The target is the mitochondrial import receptor subunit TOM20 from a rosid plant, and the binder is a three-helix minibinder.

Target sequence: MEFSQDDFDRLLMFEHTRKSAEATYAKDPLDADNLTKWGGALIELSQFQSVPDAKNMLTDAISKLEEALVINPAKADTLWYIGNANTSYAFLTPDLAEAKVYFDKASDYFQQAVDEEPSNDLYRKSLEVTAKSCTWRFISMESVNRLWVEGLLLLPMQRVPRRTRRVVI

Starting binder sequence: MSIKERIKEYREFKEAKKKLEKLLKEPGLSEEEKLEKFKKFLKEVSGLSKETIFALAGHFSAMMAIAELN

The predicted pose of the binder on its target:
């Protein structure tokens, strides 16, 4: 596995950001900027997790960002971050109907961010990417479903469960 | 799940993501060509968990969406 120096530096930076946000939250739980920083750090840290752990971390990020929106509903960077969290979760979600719910939420949050800061190209691009991502998600899952059927027919020796629950061997 | 199993899943997912990214970086690939490369890639990783394969499909989808902006 290749874990570049840049990846390592990003991991350390976002771990520090998370720890700082936790400490600030203990002293000032109504700081929307801090909650936004915390949620943003959790989104970034999710990239270094296994799939199940990444999904859990994204749920935590959404929770922090939603808390920030309760305090300041028009905070554009928070709206953008929660759009990102929902998009990331959608990509990790195998059920397409559920994934679409998260893509629709992301589009709504990105649209709100655009409405708050219309001159921010990043927010507009995020909205465009989300629309295209939903389309490509359906296309990519068609391929996975077809391969799943073909893989089962072509690889009978792999019917033995790859995962075992044996703790001690 | 043990810590060893979680590390293994992370490594497998990360390695597969990087391989997919390299496959799709070639300049001049049409969307159809990228989709065919993705289908071939799925056969190479068919031994990974179903959840990991779904996540790789998600990553492919994000790459295709971003590519349309460039």
């Amino acid at each position: 596995m290749e874990f570049s120096q840049d990846d390592f530096d990003r991991l350390l930076m976002f771990e520090h950001t998370r720890k700082s946000a936790e400490a600030t939250y203990a002293k000032d739980p109504l700081d929307a900027d801090n909650l936004t920083k915390w949620g943003g750090a959790l989104i970034e840290l999710s990239q270094f997790q296994s799939v199940p752990d990444a999904k859990n971390m994204l749920t935590d990020a959404i929770s922090k960002l939603e808390e920030a929106l309760v305090i300041n509903p028009a905070k554009a960077d928070t709206l953008w971050y929660i759009g990102n969290a929902n998009t990331s979760y959608a990509f990790l979600t195998p059920d397409l109907a559920e994934a679409k719910v998260y893509f629709d939420k992301a589009s709504d949050y990105f649209q709100q961010a655009v409405d708050e800061e219309p001159s921010n190209d990043l927010y507009r691009k995020s909205l465009e990417v989300t629309a295209k991502s939903c389309t490509w998600r359906f296309i990519s899952m068609e391929s996975v479903n077809r391969l799943w059927v073909e893989g089962l027919l072509l690889l009978p020796m792999q019917r033995v469960p790859r995962r075992t629950r044996r703790v001690v061997i | 799940m043990s810590i060893k199993e979680r590390i293994k899943e992370y490594r497998e997912f990360k390695e597969a993501k990087k391989k997919l990214e390299k496959l799709l970086k070639e300049p001049g690939l049409s969307e159809e060509e990228k989709l065919e490369k993705f289908k071939k890639f799925l056969k190479e990783v068919s031994g990974l968990s179903k959840e990991t394969i779904f996540a790789l499909a998600g990553h492919f989808s994000a790459m295709m969406a971003i590519a349309e902006l460039n």

Every structure and every outcome below is computed, read from a structure prediction model's own judgment of the interface, and nothing here has been measured.

### Design 1: A65G

A65 sits on the binder's third helix, where its small side chain rests against K132 and S133 of the target. The change removes that side chain. If you tried A65G in the binder, what outcome for binding would you anticipate?

Result: Essentially no change is predicted, and the template stays as it was. G65 has only marginal contact with V129, K132, S133 and W136, while the backbone of the binder's S61 gains a hydrogen bond to S133. Alanine's methyl group is small, so there was probably little to lose.

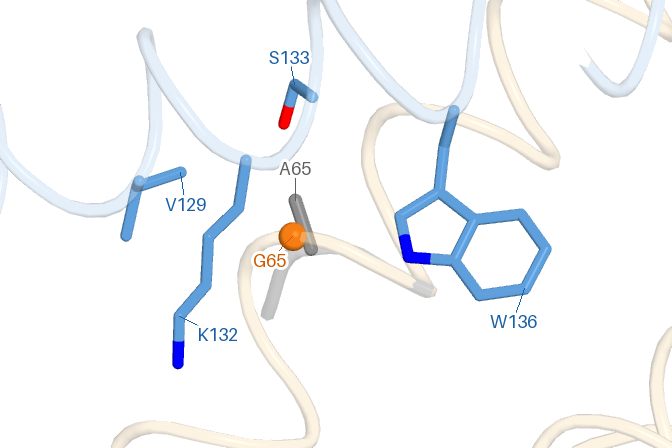
Close-up of A65G with target residues V129, K132, S133 and W136; the old side chain is gray, the new one orange and the target blue. Dashes in these pictures mark polar contacts in a single prediction; the text counts only contacts that most of the models share.

### Design 2: E68D

E68, near the end of helix 3, lies along the target's K132, forms a salt bridge with it and hydrogen-bonds to W136. Aspartate keeps the negative charge on a shorter side chain. Is E68D an upgrade over the template for binding?

Result: No, it's predicted to be a sideways move, so E68 stays. D68 still touches K132 and hydrogen-bonds to W136. The salt bridge is no longer seen, but the backbone at 68 now hydrogen-bonds to K132, and the binder's K17 gains a hydrogen bond to Q47. Keeping an acid here may be why so little changes.

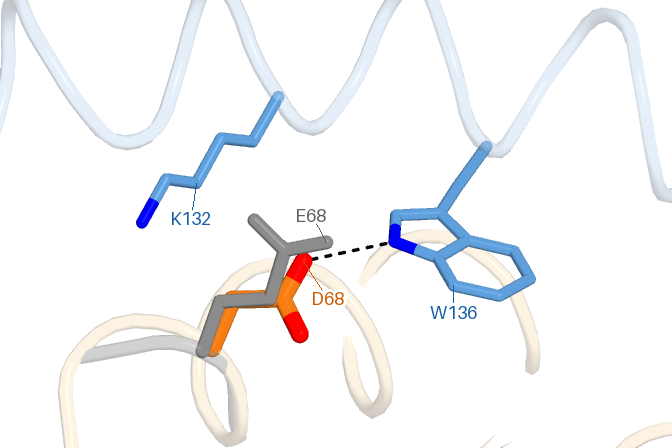
Close-up of E68D with target residues K132 and W136.

### Design 3: K43R

K43 is on helix 2, with its long side chain against the target's L147. Arginine is also long and positively charged. Does K43R make this binder stickier to the target?

Result: No, about equally sticky by prediction, and K43 is kept. R43 forms a salt bridge with the target's E150, but the contact with L147 goes, as does the one between the binder's K39 and S143. The new charge pair may simply be offset by these losses.

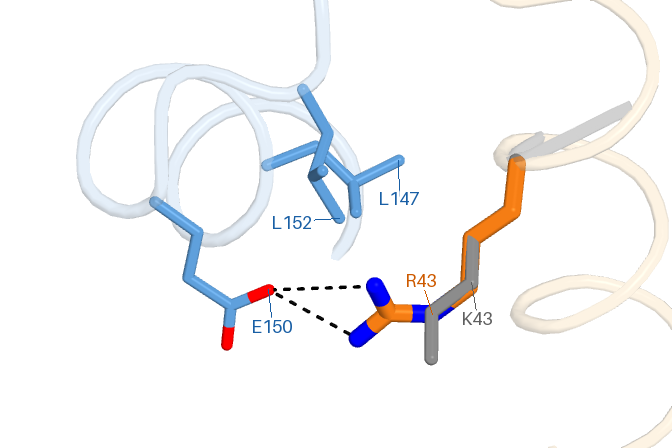
Close-up of K43R with target residues L147, E150 and L152.

### Design 4: Y10V

Y10, on helix 1, touches M1, F48 and Q49 of the target. Valine is smaller, with no ring and no hydroxyl. How would Y10V change the interaction with the target?

Result: It likely wouldn't change it, according to the model, and the template keeps Y10. V10 still reaches F48 and Q49 and adds S50, though it gives up M1. A modest greasy side chain seems to be enough beside F48.

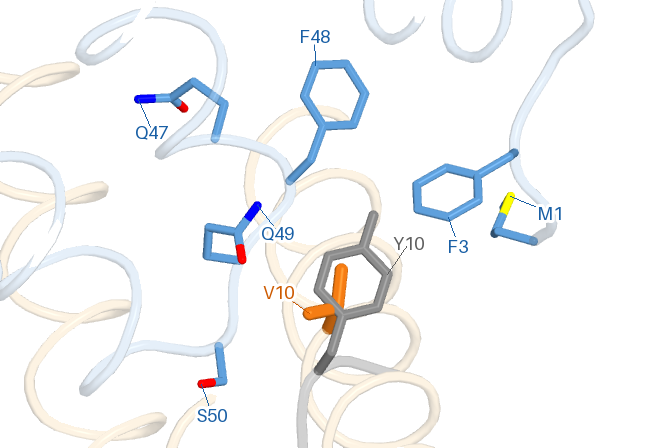
Close-up of Y10V with target residues M1, F3, Q47, F48, Q49 and S50.

### Design 5: S61D

S61 is on helix 3, against F91, W136 and R137 of the target. Its side chain hydrogen-bonds to S140 and to the backbone of W136 and R137. Aspartate is slightly larger and brings a negative charge. If you tried S61D in the binder, what outcome for binding would you anticipate?

Result: An improvement is predicted, and S61D joins the template. D61 forms a salt bridge with R137, keeps the hydrogen bond to S140 and adds contact with S133. The hydrogen bonds to the backbone of W136 and R137 are gone, and a few contacts elsewhere shift. The likely reason is the pairing of a negative side chain with the positive R137.

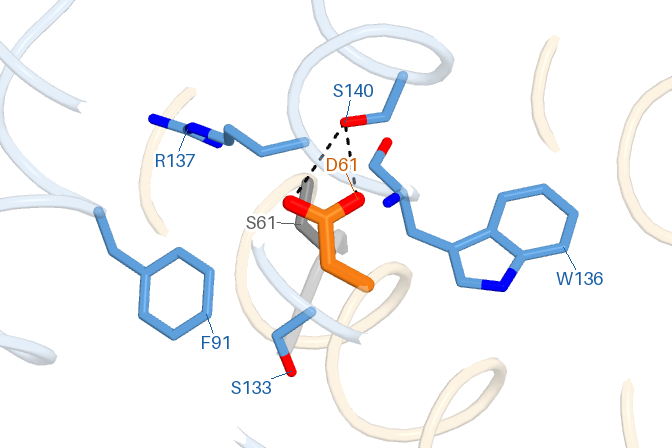
Close-up of S61D with target residues F91, S133, W136, R137 and S140.

### Design 6: F38T

F38 is on helix 2, its aromatic ring resting on the target's S140. Threonine is smaller and more polar. Is F38T an upgrade over the template, which now carries S61D?

Result: No, it's a large predicted downgrade, and F38 stays. T38 makes no steady contact with the target. Its neighbors suffer too: the binder's L42 loses S143 and V144, and I53 loses V144. Threonine is probably too small to fill the space the ring occupied.

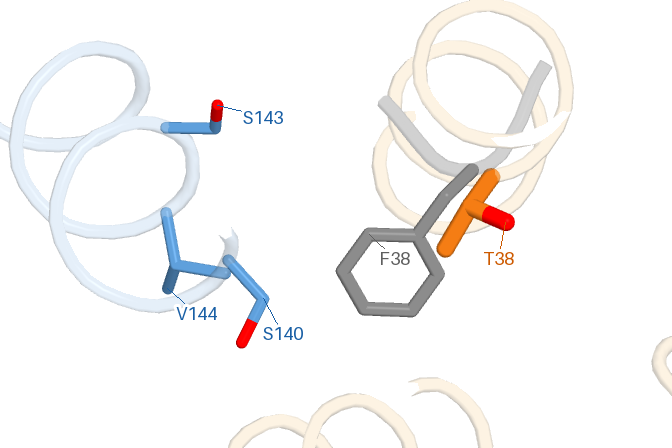
Close-up of F38T with target residues S140, S143 and V144.

### Design 7: F38K

The same position is tried with lysine, which is long like phenylalanine but flexible and positively charged. In the template, F38 still rests on S140. Does F38K make this binder stickier to the target?

Result: No, far less sticky by prediction, so F38 remains. The model can't settle on a reliable placement for this binder, so there are no new contacts to interpret. A charged side chain probably cannot stand in for a greasy ring here.

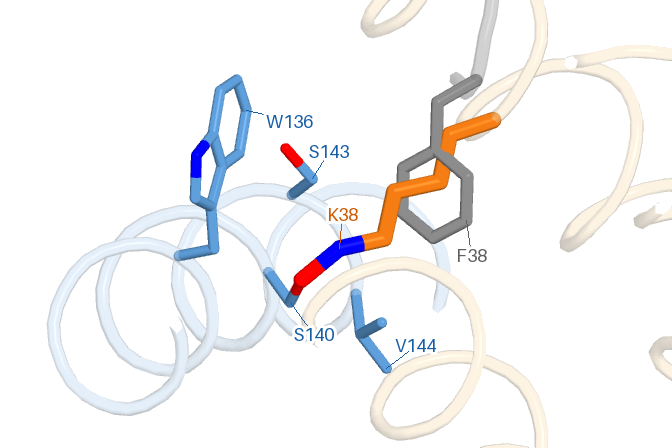
Close-up of F38K with target residues W136, S140, S143 and V144.

### Design 8: Y10F

Back on helix 1, Y10 now touches F3, D7 and F48 of the target. Phenylalanine keeps the ring and drops only the hydroxyl. How would Y10F change the interaction with the target?

Result: It likely wouldn't change it, in the model's view, and Y10 is retained. F10 stays against F3 and F48 but no longer touches D7, and the binder's I7 loses F3. The hydroxyl seems to contribute little.

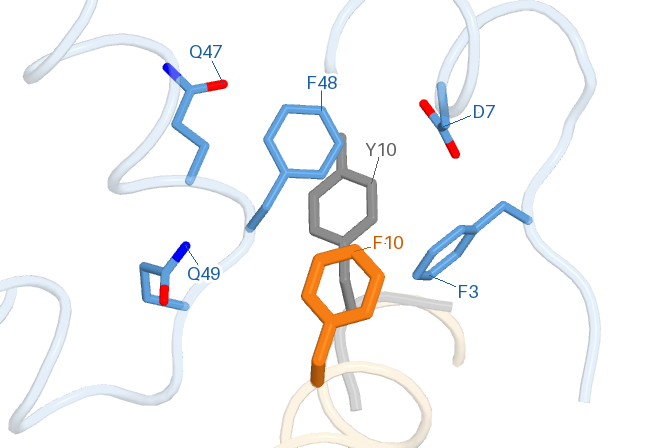
Close-up of Y10F with target residues F3, D7, Q47, F48 and Q49.

### Design 9: K39S

K39, on helix 2, has only slight contact with the target's S143. Serine is short, uncharged and able to hydrogen-bond. If you tried K39S in the binder, what outcome for binding would you anticipate?

Result: Essentially no change is expected, and K39 stays. S39 does form a hydrogen bond with S143, yet the prediction hardly moves. The lysine was doing little here, and one polar contact is apparently not enough to matter.

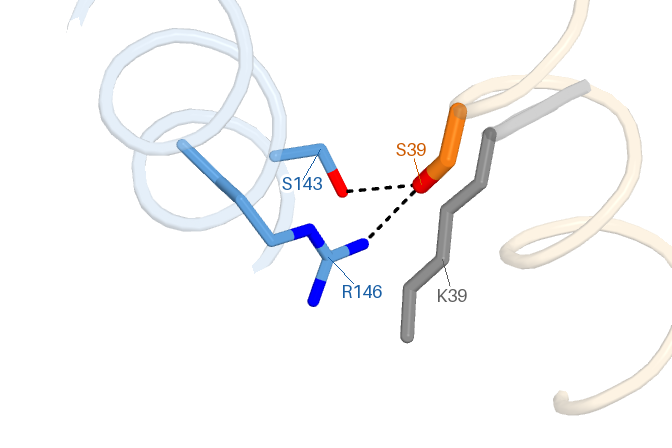
Close-up of K39S with target residues S143 and R146.

### Design 10: D61G

Position 61 comes up again. D61 touches F91, S133 and W136, forms a salt bridge with R137 and hydrogen-bonds to S140. Glycine has no side chain to do any of this. Is D61G an upgrade over the template for binding?

Result: No, it's predicted to be a large downgrade, and D61 is kept. G61 is left with faint contact to F91 and W136, and the whole binder shifts in its predicted position. Hydrogen bonds appear elsewhere, from K17 to Q47 and from the backbone of A57 to S140, but they don't rescue it. Losing the charged side chain facing R137 is the likely cause.

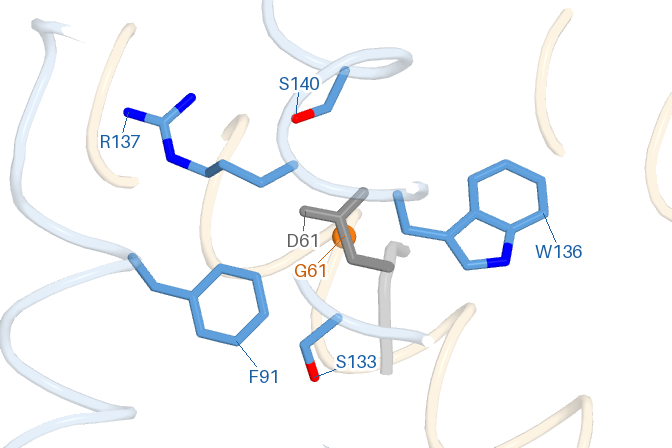
Close-up of D61G with target residues F91, S133, W136, R137 and S140.

### Design 11: F54T

F54 is near the start of helix 3. Its ring lies against P94, M141 and W148 of the target, and its backbone hydrogen-bonds to R137. Threonine is much smaller and partly polar. Does F54T make this binder stickier to the target?

Result: Yes, stickier by prediction, and F54T joins S61D in the template. T54 touches L92, T93 and P94 and keeps the backbone hydrogen bond to R137. The binder's A62 regains contact with F91, while I7 loses F3 and Y10 loses D7. The contacts don't clearly explain the gain; a smaller side chain may simply fit better beside this loop.

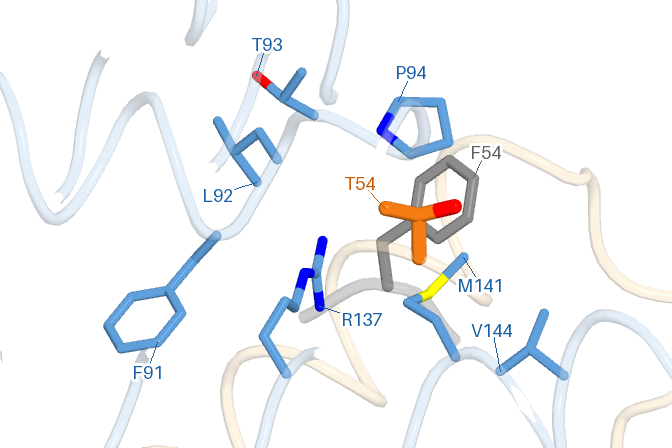
Close-up of F54T with target residues F91, L92, T93, P94, R137, M141 and V144.

### Design 12: A62Y

A62, next to D61 on helix 3, touches the target's F91 with just a methyl group. Tyrosine puts a large aromatic ring there. How would A62Y change the interaction with the target?

Result: It would strengthen it, the model predicts, and A62Y enters the template. Y62 stays on F91 and also reaches V129. A salt bridge between the binder's K14 and D7 disappears, evidently at little cost. The likely reason is that a big ring covers more of this greasy patch than a methyl can.

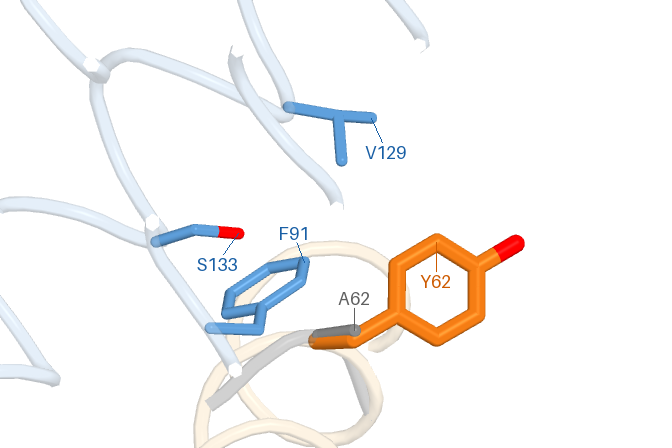
Close-up of A62Y with target residues F91, V129 and S133.

### Design 13: T52S

T52 opens helix 3 and only grazes V51 of the target. Serine keeps the hydroxyl and loses a methyl group. If you tried T52S in the binder, what outcome for binding would you anticipate?

Result: Essentially no change is predicted, and T52 stays. S52 grazes V51 just as lightly. A small change at the margin of the interface probably has little to act on.

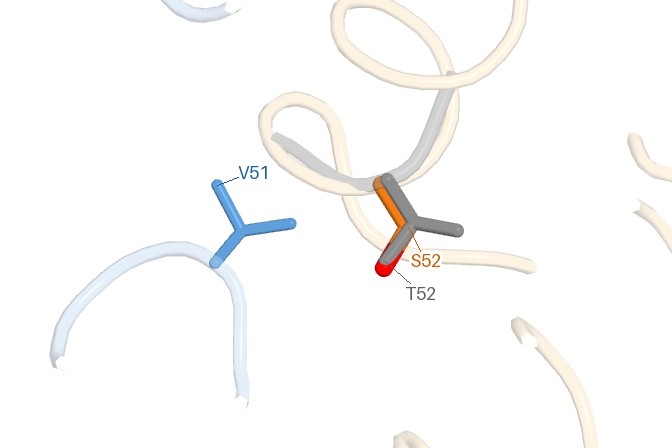
Close-up of T52S with target residue V51.

### Design 14: G58E

G58 is in the middle of helix 3, close to F91 and R137 but making little contact with either. Glutamate adds a long, negatively charged side chain. Is G58E an upgrade over the template for binding?

Result: No, it's a predicted downgrade, and G58 stays. E58 lies against F91, and the binder's Y10 gains a hydrogen bond to D7. Against that, R6 loses its salt bridge with D53, Y10 loses F48 and T54 loses L92. A bulky side chain may crowd a spot where the helix runs close to the target.

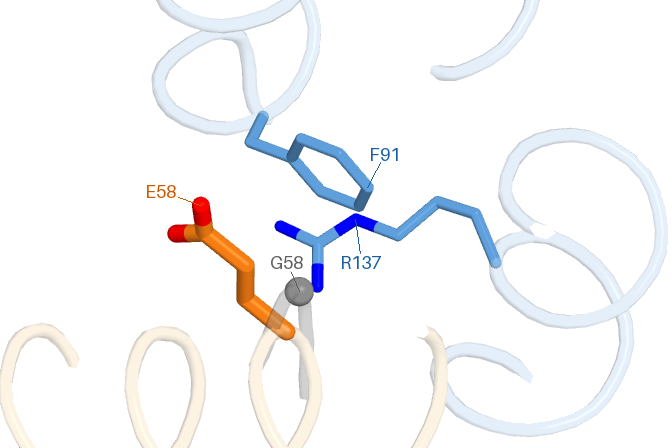
Close-up of G58E with target residues F91 and R137.

### Design 15: Y62F

Y62, now part of the template, touches F91 and V129. Phenylalanine keeps the ring without the hydroxyl. Does Y62F make this binder stickier to the target?

Result: No, about equally sticky by prediction, and Y62 remains. F62 touches the same two residues. This suggests the ring does the work at this position and the hydroxyl adds little.

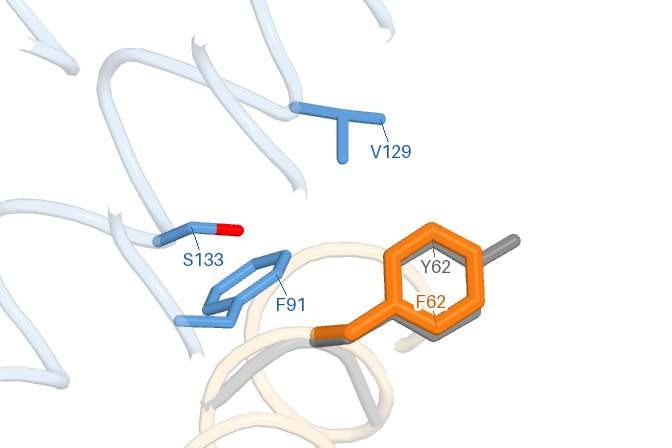
Close-up of Y62F with target residues F91, V129 and S133.

### Design 16: E68F

E68 still has its salt bridge with K132 and its hydrogen bond to W136. Phenylalanine swaps that charge for a greasy ring. How would E68F change the interaction with the target?

Result: It would weaken it, by the model's estimate, so E68 is kept. F68 still lies against K132, but the salt bridge and the hydrogen bond are gone, and the neighboring L69 loses K132. A ring can't offer the negative charge that suits this lysine.

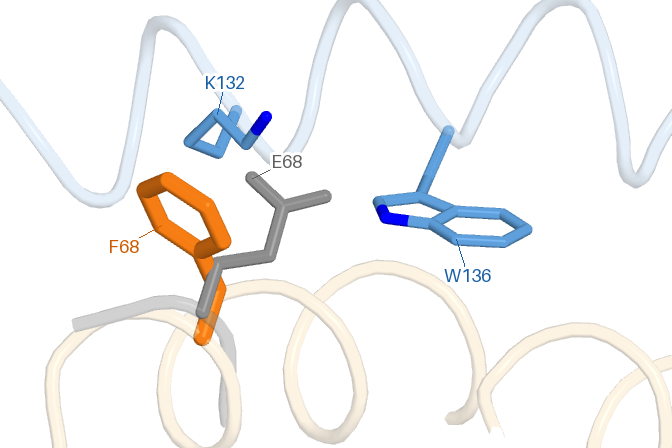
Close-up of E68F with target residues K132 and W136.

### Design 17: Y10F

This change returns on the newer template, where Y10 touches F3 and F48 but not D7. Once again only the hydroxyl is removed. If you tried Y10F in this binder, what outcome for binding would you anticipate?

Result: Essentially no change is predicted, and Y10 stays. F10 touches the same F3 and F48. The hydroxyl again appears dispensable.

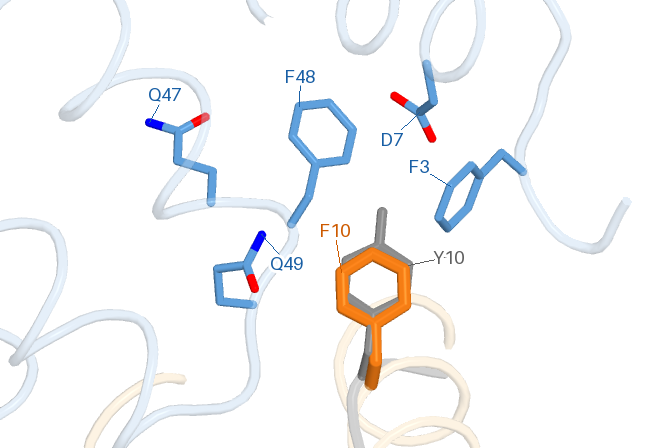
Close-up of Y10F on the newer template with target residues F3, D7, Q47, F48 and Q49.

### Design 18: M64S

M64, on helix 3, lays its long, greasy side chain against the target's W136. Serine is short and polar. Is M64S an upgrade over the template for binding?

Result: No, it's predicted to be a downgrade, and M64 stays. S64 still touches W136, but the binder's position shifts. K14 regains its salt bridge with D7, K34 reaches W136 and F38 reaches V144, none of which makes up the difference. Serine probably covers too little of the tryptophan.

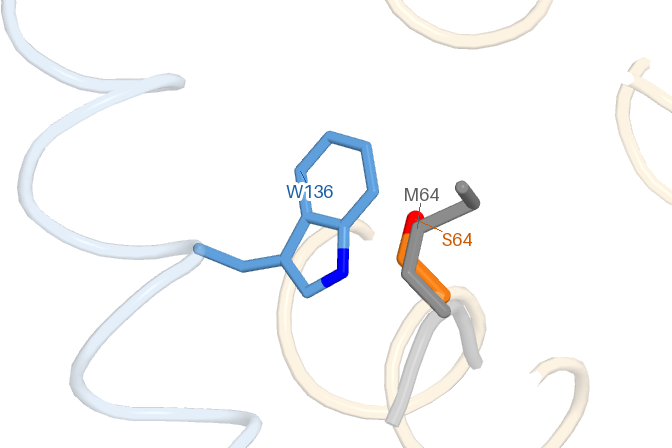
Close-up of M64S with target residue W136.

### Design 19: D61L

D61 touches F91 and W136, forms a salt bridge with R137 and hydrogen-bonds to S140. Leucine is of similar size but greasy and uncharged. Does D61L make this binder stickier to the target?

Result: No, far less sticky by prediction, and D61 stays. The model finds no placement it trusts, so the new contacts can't be read. Leucine can neither pair with R137 nor hydrogen-bond to S140, which is the likely problem.

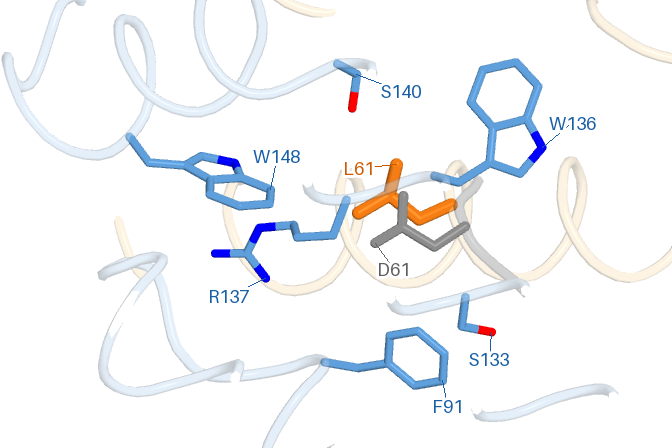
Close-up of D61L with target residues F91, S133, W136, R137, S140 and W148.

### The best design

Which design ends up on top? It is the template carrying S61D/F54T/A62Y, predicted to be far better than the starting binder.

Final binder sequence: MSIKERIKEYREFKEAKKKLEKLLKEPGLSEEEKLEKFKKFLKEVSGLSKETITALAGHFDYMMAIAELN

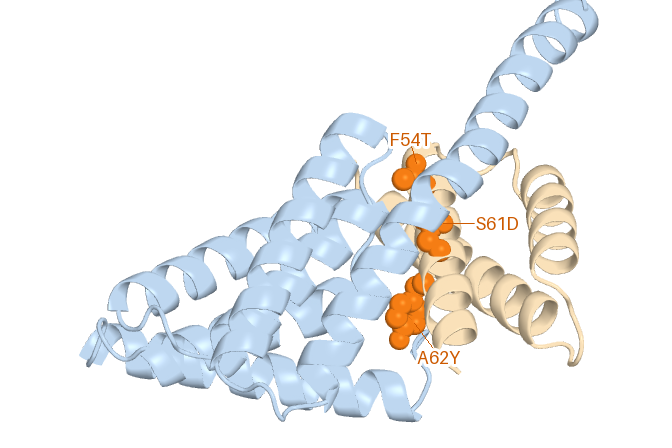
The whole final complex, with the target pale blue, the binder pale orange and the side chains that differ from the start shown as orange spheres.

### What does this target want from a binder?

The predictions favor a third helix that matches its neighbors closely. Position 61 wants an acid facing R137: aspartate beats serine, while glycine and leucine both fail badly. Position 62 wants a large aromatic ring over F91 and V129, with or without a hydroxyl. Position 68 favors an acid near K132 and W136; aspartate does about as well as glutamate, and phenylalanine does worse. Position 64 favors methionine over serine against W136.

On helix 2, F38 looks essential, since both threonine and lysine are predicted to be far worse. L35 and L42 also present greasy side chains to the target, at I139 and at S143 and V144, but they were never changed, so their importance is only inferred.

Size needs care. Threonine is favored over phenylalanine at 54, though the contacts don't settle why, and glutamate is disfavored in place of glycine at 58.

Other positions look tolerant of the changes tried: 10, 39, 43, 52 and 65. New polar contacts at 39 and 43 brought no predicted gain, so an added hydrogen bond or salt bridge is not an improvement by itself. The predictions favor putting charge opposite R137 and K132, keeping greasy bulk at 38, 62 and 64, and avoiding a swap of one kind for the other.